Q: What surface of the target does the binder cover?

A: The target is a glutaredoxin domain-containing protein from Blepharisma stoltei. The binder, a nanobody, covers a patch of strands and loops flanked by helices, where charged and hydrophobic side chains mix. Every structure and effect described here is a prediction, with no binding measurements behind it.

Q: Numbering runs sequentially along each chain, without an antibody scheme. The target is: MGAYCCSSQEPTRDDFSIENEVKDSNVVVFSKPGCTDSLRAKTLLYSIDALPKVIEVNKRTYYLKEKLKLETKQESFPYVFIAGKFIGGYEELQNQINKGTIQKMLKDENNKQTQ

The starting nanobody is: QVQLQESGGGLVQPGGSLRLSCAASGLISSLYSMGWFRQAPGKEREFVAMIRWRRGRADYADSVKGRFTISRDNGKNTVYLQMDSLKPEDTAVYYCAAESIFSPLGLGAGYFDSWGQGTQVTVSS

Structure prediction before any mutation:
């Protein structure tokens, strides 16, 4: 019966909010175990000192993938959010890093001037 | 997902001022930015100003910098556009627009997924 252990380790859909997670951290990566592009995205972010909060999506939390796909129209992992904004997967992240966009977004968050 | 309601448009003389308001309701948790576009007769809809919801950073079109100020009410889901030193070329329908945290990154009208009905601003002597 391990109900207590299983219940506390498997949050319901109402307990987890993608919107809250991406608002609460400057760098969020939704990742799939064994996904090469998820690993590449994490490595790329680390290389610019942008330590990600990584949310691993597995069989028990697959509803997160369903919502991410519906909202972003992106089929494949990873789903990368910077400063609360969806960037894309690995290729989109790399492109925006090459343009300096990611670095500027993160600099704006760390050195935020008031409105 | 997000419903937008503009107000504050009207007729004003050149050099005058107007203040537009836009109230957001609905799925506010997915909101990334709100802003304003305008469309003059016979022209394409063009960006005016936007403000990021998370940190309040504002961006402006070159044609309005120094004359228009976008702001938000911290306690309400409302954005304001203060328009000073108005010129006849500012005459347009002004549309409030909102950008989702899930939509592609960009500033063109195609990157905004919620729109108000528009409010007319006419600058005429």
């Amino acid at each position: 019966m391990g109900a207590y252990c299983c219940s506390s380790q498997e949050p319901t859909r109402d307990d987890f909010s993608i919107e809250n997670e991406v608002k609460d951290s400057n760098v969020v990566v939704f990742s799939k175990p064994g996904c090469t592009d998820s690993l590449r995205a994490k490595t790329l972010l680390y290389s610019i000192d942008a330590l990600p909060k990584v949310i691993e999506v597995n069989k028990r939390t697959y509803y997160l993938k369903e919502k991410l796909k519906l909202e972003t129209k992106q089929e494949s992992f990873p789903y990368v959010f910077i400063a609360g904004k969806f960037i894309g997967g690995y290729e989109e992240l790399q492109n925006q890093i090459n343009k300096g966009t990611i670095q500027k977004m993160l600099k704006d968050e760390n050195n935020k001037q008031t409105q | 997902q997000v419903q937008l309601q503009e107000s504050g448009g009207g007729l004003v003389q050149p050099g005058g001022s107007l203040r537009l308001s836009c109230a957001a309701s609905g799925l506010i948790s997915s909101l990334y930015s709100m802003g304003w576009f305008r469309q003059a007769p016979g022209k394409e809809r063009e960006f005016v100003a936007m403000i990021r919801w998370r940190r309040g950073r504002a961006d402006y079109a070159d044609s309005v910098k120094g004359r228009f100020t976008i702001s938000r009410d911290n306690g309400k889901n409302t954005v304001y556009l203060q328009m000073d030193s108005l010129k006849p070329e500012d005459t347009a329908v002004y549309y409030c627009a909102a950008e989702s945290i899930f939509s592609p990154l960009g500033l063109g009208a195609g990157y905004f997924d919620s729109w108000g009905q528009g409010t007319q601003v006419t600058v005429s002597s």

What does R57T in CDR2 do?

A: This candidate is superior by the score and becomes the best design so far. The binder's Arg57 forms a salt bridge with target Asp108 but lies near the like charge of target Lys104. Threonine has no steady contact, while binder Arg54 gains hydrogen bonds to the target backbone at Val22 and Ser25. Those bonds and relief from repulsion may outweigh the lost bridge.

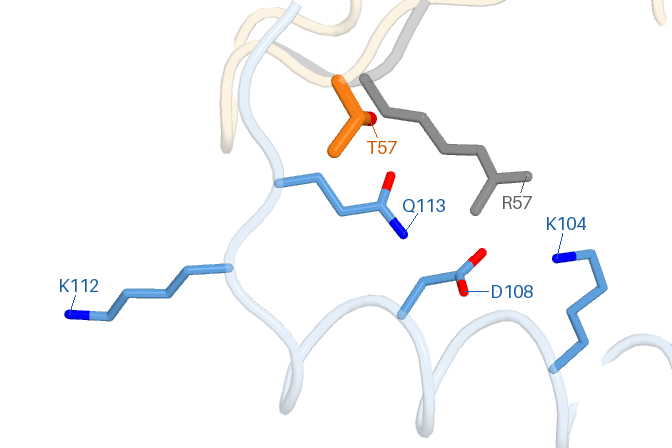
R57T near target Lys104, Asp108 and Lys112, with the old side chain gray, the new one orange and target residues blue. Here and below, any dashes link polar atoms that lie close in one sampled model; the text goes by what most predictions agree on, which may be fewer bonds.

Q: What about L31A in CDR1 with I101P in CDR3?

A: Predicted affinity is far lower, and no reliable pose emerges. Binder Leu31 only grazes target Lys23, but Ile101 rests against target Glu19 and Gly84 and forms a backbone hydrogen bond with Phe86. Proline lacks an amide hydrogen and restricts the backbone, so it may disrupt that pairing, though the two replacements cannot be separated.

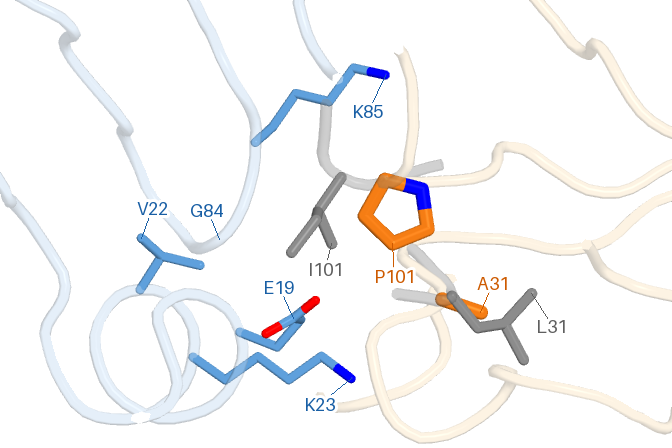
I101P and L31A, overlaid on the earlier pose, near target Glu19, Lys23 and Gly84.

Q: And F102I in CDR3?

A: It is far inferior by the score, with no dependable placement on the target. The binder's Phe102 nestles among target Ile18, Glu19, Glu71, Thr72 and Phe81. Isoleucine is also hydrophobic, so this pocket probably needs the size and flat shape of the ring.

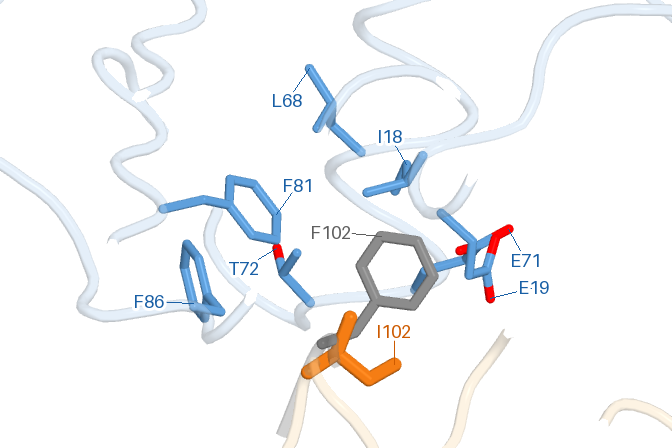
F102I among target Ile18, Glu19, Glu71, Thr72 and Phe81.

Q: How does T57A in CDR2 fare alongside S100D in CDR3?

A: The pair has lower predicted affinity. Binder position 57 has no steady contact either way, and Asp100 keeps serine's backbone hydrogen bond to target Lys85. Elsewhere, binder Arg52 gains a salt bridge with target Asp108, but hydrogen bonds from binder Pro104 to target Lys85 and binder Arg54 to target Val22 disappear. A small shift in the loops may be responsible.

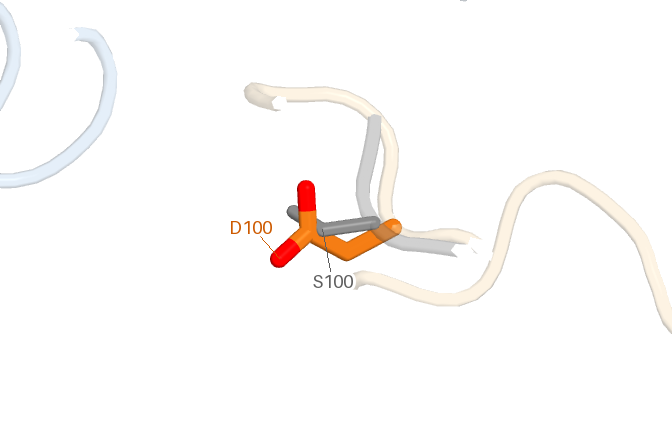
S100D, with no target residue close enough to be drawn.

Q: What follows from S30G in CDR1 and I51T in CDR2?

A: Predicted affinity drops sharply. Binder Ser30 only brushes target Glu19 and Lys23, glycine brushes Glu19 alone, and position 51 has no lasting contact before or after. Binder Ser29 and Arg54 lose hydrogen bonds to target Lys23 and Ser25, respectively. These modest changes hardly explain so large a drop; weaker support for the loops is one possibility.

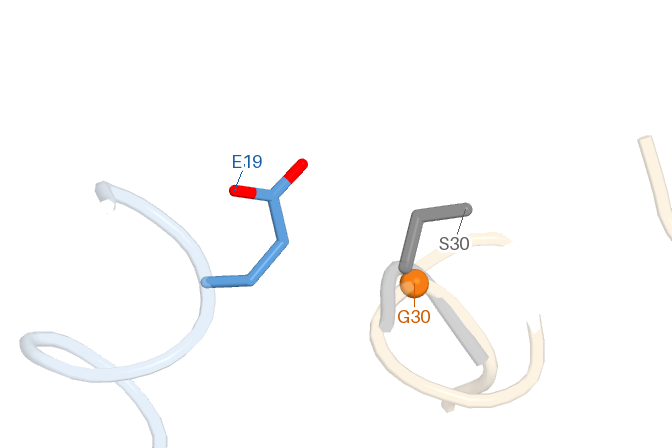
S30G beside target Glu19.

Q: Suppose L31M in CDR1 joins F102Y and L105Y in CDR3?

A: By the score that candidate is far inferior, and its pose is uncertain. Tyrosine adds a hydroxyl to the pocket occupied by binder Phe102, and a larger ring where binder Leu105 lies against target Lys85 and Met105. Either could crowd the interface, and the methionine's share is unknown.

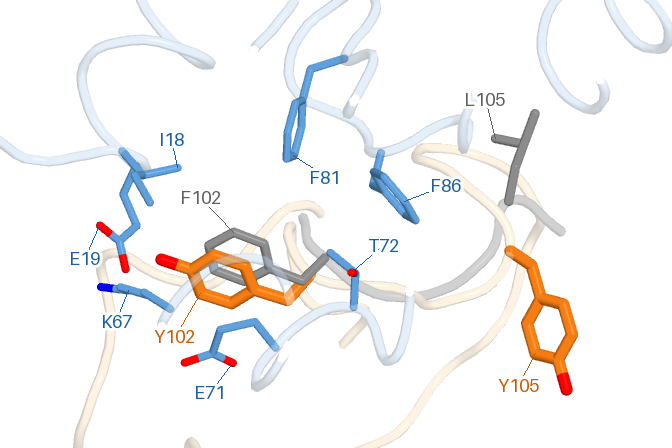
F102Y and L105Y, overlaid on the earlier pose, with target Ile18, Glu71, Phe81 and Phe86.

Q: What of W53L in CDR2, with S103G and D113A in CDR3?

A: Predicted affinity is higher, so all three replacements enter the best design so far. Binder positions 53 and 113 make no steady target contact in either form. Gly103 gives up serine's side-chain hydrogen bond to target Lys85 but keeps the backbone one, and binder Glu99 stops packing against that lysine. The contacts do not explain the gain, although glycine might ease the loop's turn.

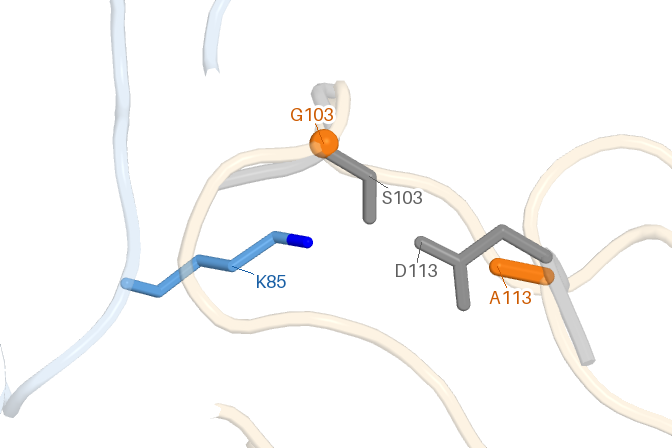
S103G and D113A, with target Lys85.

Q: Next, R55Y in CDR2 with G103V and L105V in CDR3?

A: This combination is far inferior by the score. Binder Tyr55 touches target Glu109, as arginine does, and adds contacts with Lys112. Val103 keeps its backbone bond to target Lys85, but the binder's shorter Val105 loses target Met105, and binder Pro104 loses its bond to Lys85. The branched valines may distort CDR3, though no replacement is isolated.

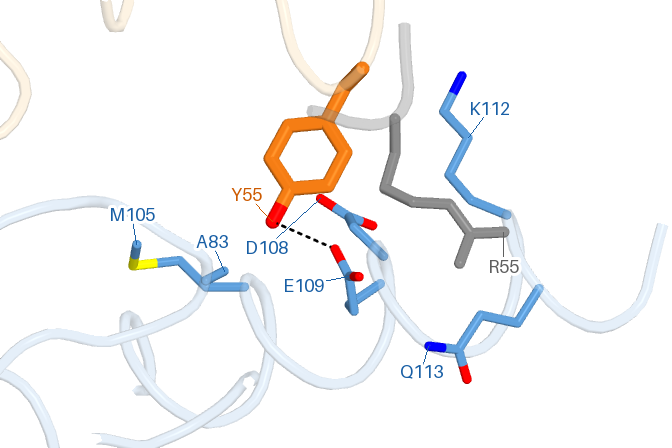
R55Y near target Asp108, Glu109 and Lys112.

Q: Does A58T in CDR2 matter?

A: Predicted affinity is essentially unchanged, and the replacement is not kept. Neither side chain settles against the target. Binder Arg54 and Arg55 each lose a contact with target Glu109, apparently at little cost.

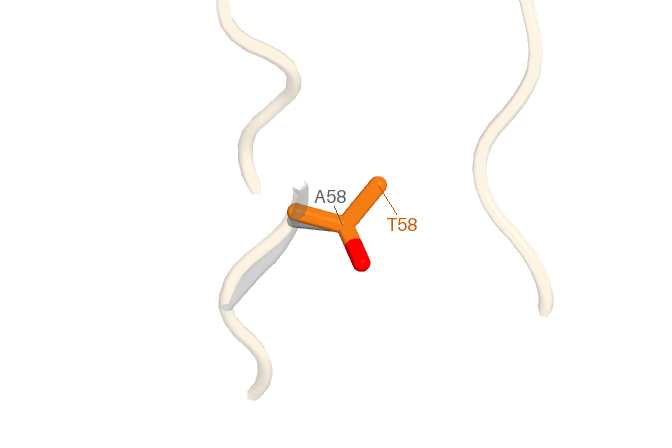
A58T, with no target residue near enough to be drawn.

Q: How about S29Q in CDR1 with I101Y in CDR3?

A: The result is much lower predicted affinity and no trustworthy pose. Binder Ser29 and Ile101 both lean on target Glu19, and their backbones bond to target Lys23 and Phe86, respectively. Tyrosine may be too bulky beside the target's strand, but glutamine could also contribute.

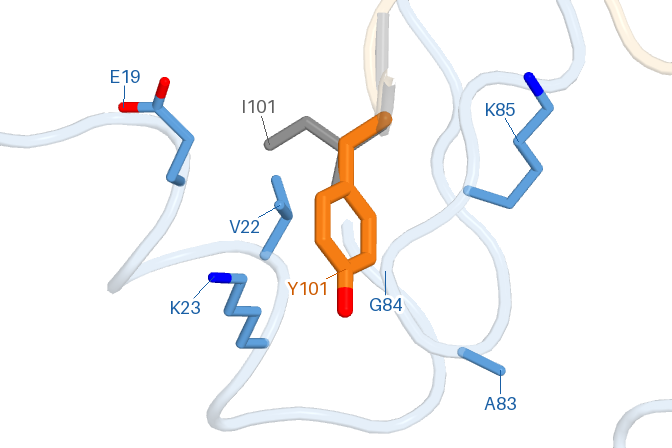
I101Y near target Glu19, Val22, Lys23 and Gly84.

Q: What happens with R55N in CDR2 and G110E in CDR3?

A: The candidate is superior by the score and is now the best design so far. Binder Arg55 bonds to the backbone of target Glu109, whereas Asn55 bonds to its side chain and still packs against it. Binder Thr57 now meets target Asp108, while CDR1 loses contacts with target Lys23 and Gly84. A compact polar residue may suit this helix, but binder Glu110, despite having no steady contact, could share the credit.

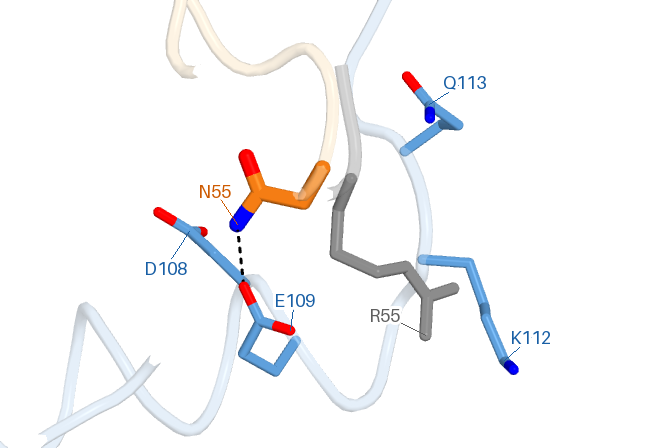
R55N near target Asp108, Glu109 and Lys112.

Q: And I101H alone, in CDR3?

A: Predicted affinity is lower. Histidine keeps the backbone pairing with target Phe86, touches Lys23 and bonds to the Gly84 backbone, but loses isoleucine's packing against Glu19 and Gly84. Binder Arg54 also loses its bonds to target Val22 and Ser25. Despite some contacts gained elsewhere, a branched hydrophobic side chain seems to fit better than this polar ring.

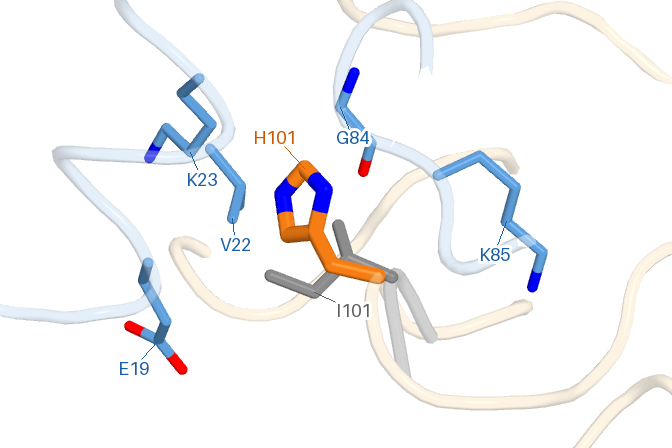
I101H among target Glu19, Lys23, Gly84 and Lys85.

Q: What comes of Y32F in CDR1 with R54S in CDR2?

A: The score ranks it inferior. Binder Phe32 keeps tyrosine's packing on target Lys85 and adds Gly84. Binder Arg54 reaches the target backbone at Val22, Lys23 and Ser25, bonds to Asn26, packs against Ala83 and forms a salt bridge with Glu109. Serine manages only a hydrogen bond to Glu109. That lost reach is the likelier cause, even though binder Arg52 takes up a bridge to Glu109.

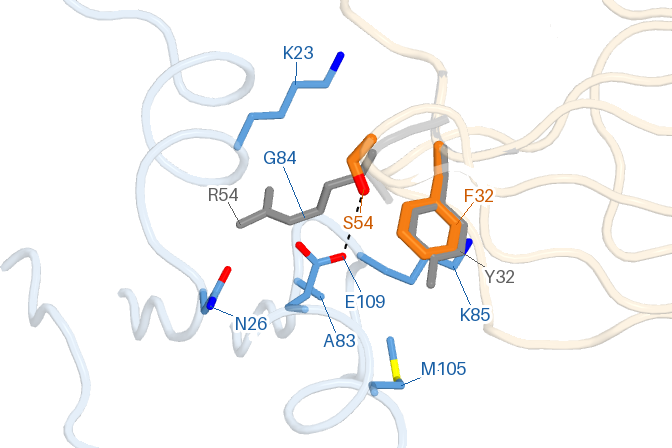
R54S and Y32F near target Asn26, Gly84, Lys85 and Glu109.

Q: Consider R54Y in CDR2 with F102N and P104D in CDR3.

A: Predicted affinity is far lower, with no convincing pose. Together they remove the binder's positive charge beside target Glu109, the ring in the Phe81 pocket, and a rigid proline whose backbone bonds to target Lys85. Any of these losses might be enough.

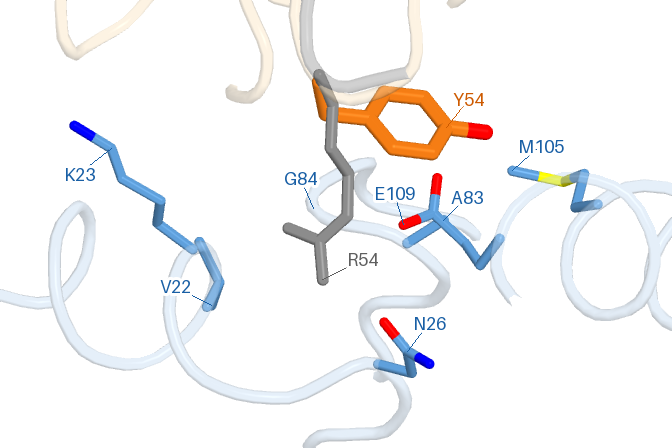
R54Y, overlaid on the earlier pose, near target Asn26, Ala83 and Glu109.

Q: What does S29R in CDR1 change?

A: The candidate is about level by the score and is not carried forward. Arginine packs against target Glu19, which serine only skims, and binder Tyr32 regains target Gly84. No salt bridge appears, and extra contact here seems to add little.

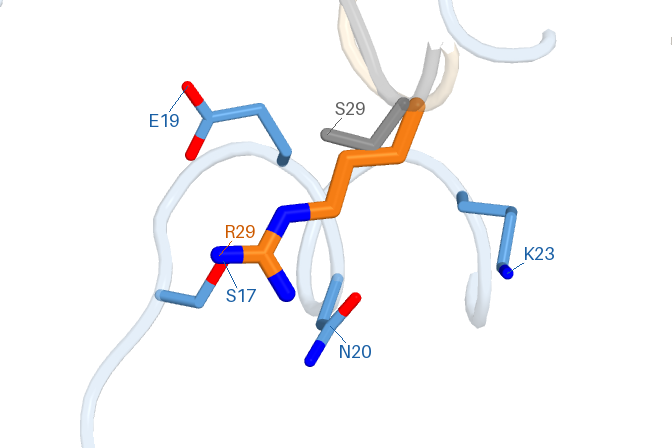
S29R near target Glu19, Asn20 and Lys23.

Q: And R54K in CDR2?

A: Predicted affinity stays about the same, so arginine remains. Lysine loses the bonds to the target backbone but keeps the contacts with target Asn26 and Ala83 and the bridge to Glu109. Binder Ser29 and Leu31 gain backbone bonds to target Lys23, perhaps compensating. Length and positive charge appear to matter more than arginine's particular bonds.

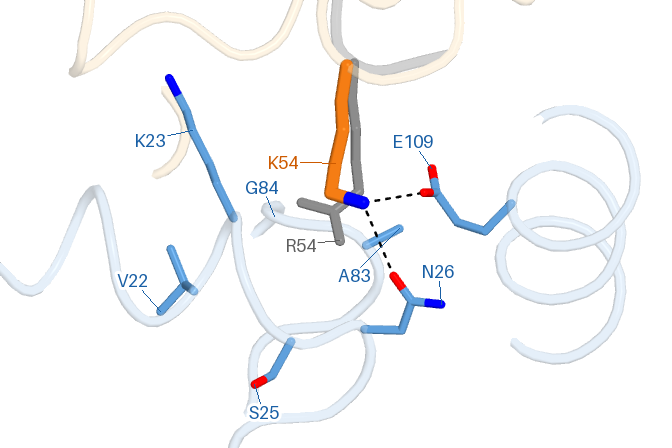
R54K among target Lys23, Asn26, Ala83 and Glu109.

Q: How do R54D in CDR2 and G103D in CDR3 fare?

A: They are far inferior by the score, leaving the pose unresolved. A short acid replaces the binder's arginine beside target Glu109 and probably repels it. Binder Asp103 might attract target Lys85 but restricts the turn more than glycine does, so the blame cannot be divided.

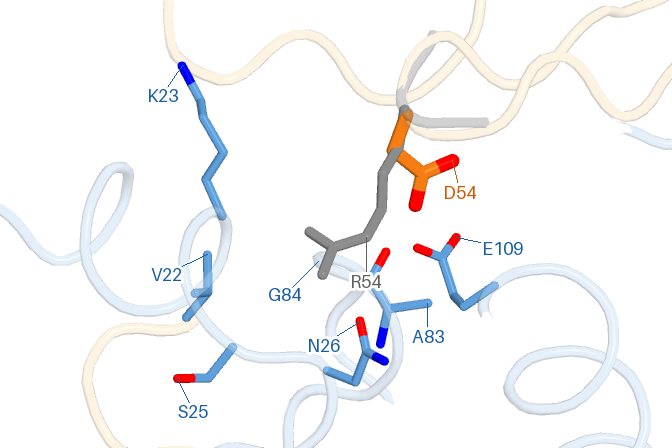
R54D, overlaid on the earlier pose, near target Asn26, Ala83 and Glu109.

Q: Which design is best overall?

A: The one carrying W53L, R55N, R57T, S103G, G110E and D113A. Its predicted affinity is far higher than the starting nanobody's, and its interface is confidently modelled. Its sequence is: QVQLQESGGGLVQPGGSLRLSCAASGLISSLYSMGWFRQAPGKEREFVAMIRLRNGTADYADSVKGRFTISRDNGKNTVYLQMDSLKPEDTAVYYCAAESIFGPLGLGAEYFASWGQGTQVTVSS

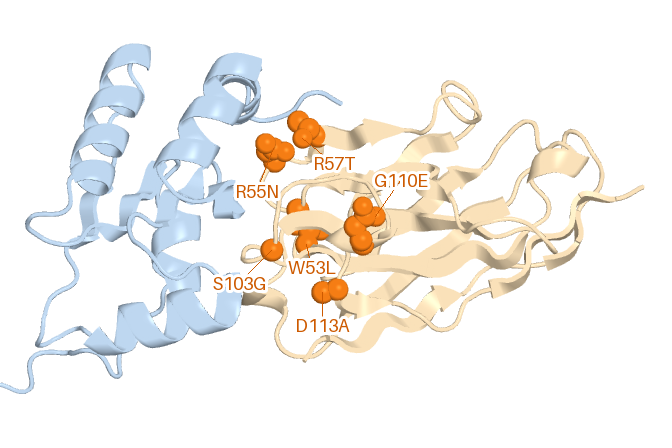
The final complex, with the target pale blue, the binder pale orange and side chains that differ from the start as orange spheres.

Q: What does this target want from a binder?

A: The predictions favor a CDR3 whose backbone bonds to target Lys85 and Phe86, with binder Glu99 bridging to that lysine and Tyr32 packing against it. They favor isoleucine at binder position 101 and phenylalanine at 102, filling the pocket by target Ile18 and Phe81. Glycine at 103, proline at 104 and leucine at 105 complete the preferred loop, though the evidence for them comes from combined replacements.

In CDR2, they favor a long positive side chain at 54, arginine or lysine, between target Asn26 and Glu109. Threonine is preferred to arginine at 57, near target Lys104, and asparagine at 55 suits Glu109, with less certain credit.

The predictions argue against losing the ring at binder position 102 and against histidine at 101. Less directly, they disfavor proline or tyrosine at 101, short or acidic residues at 54, and changing 30 and 51 together to glycine and threonine.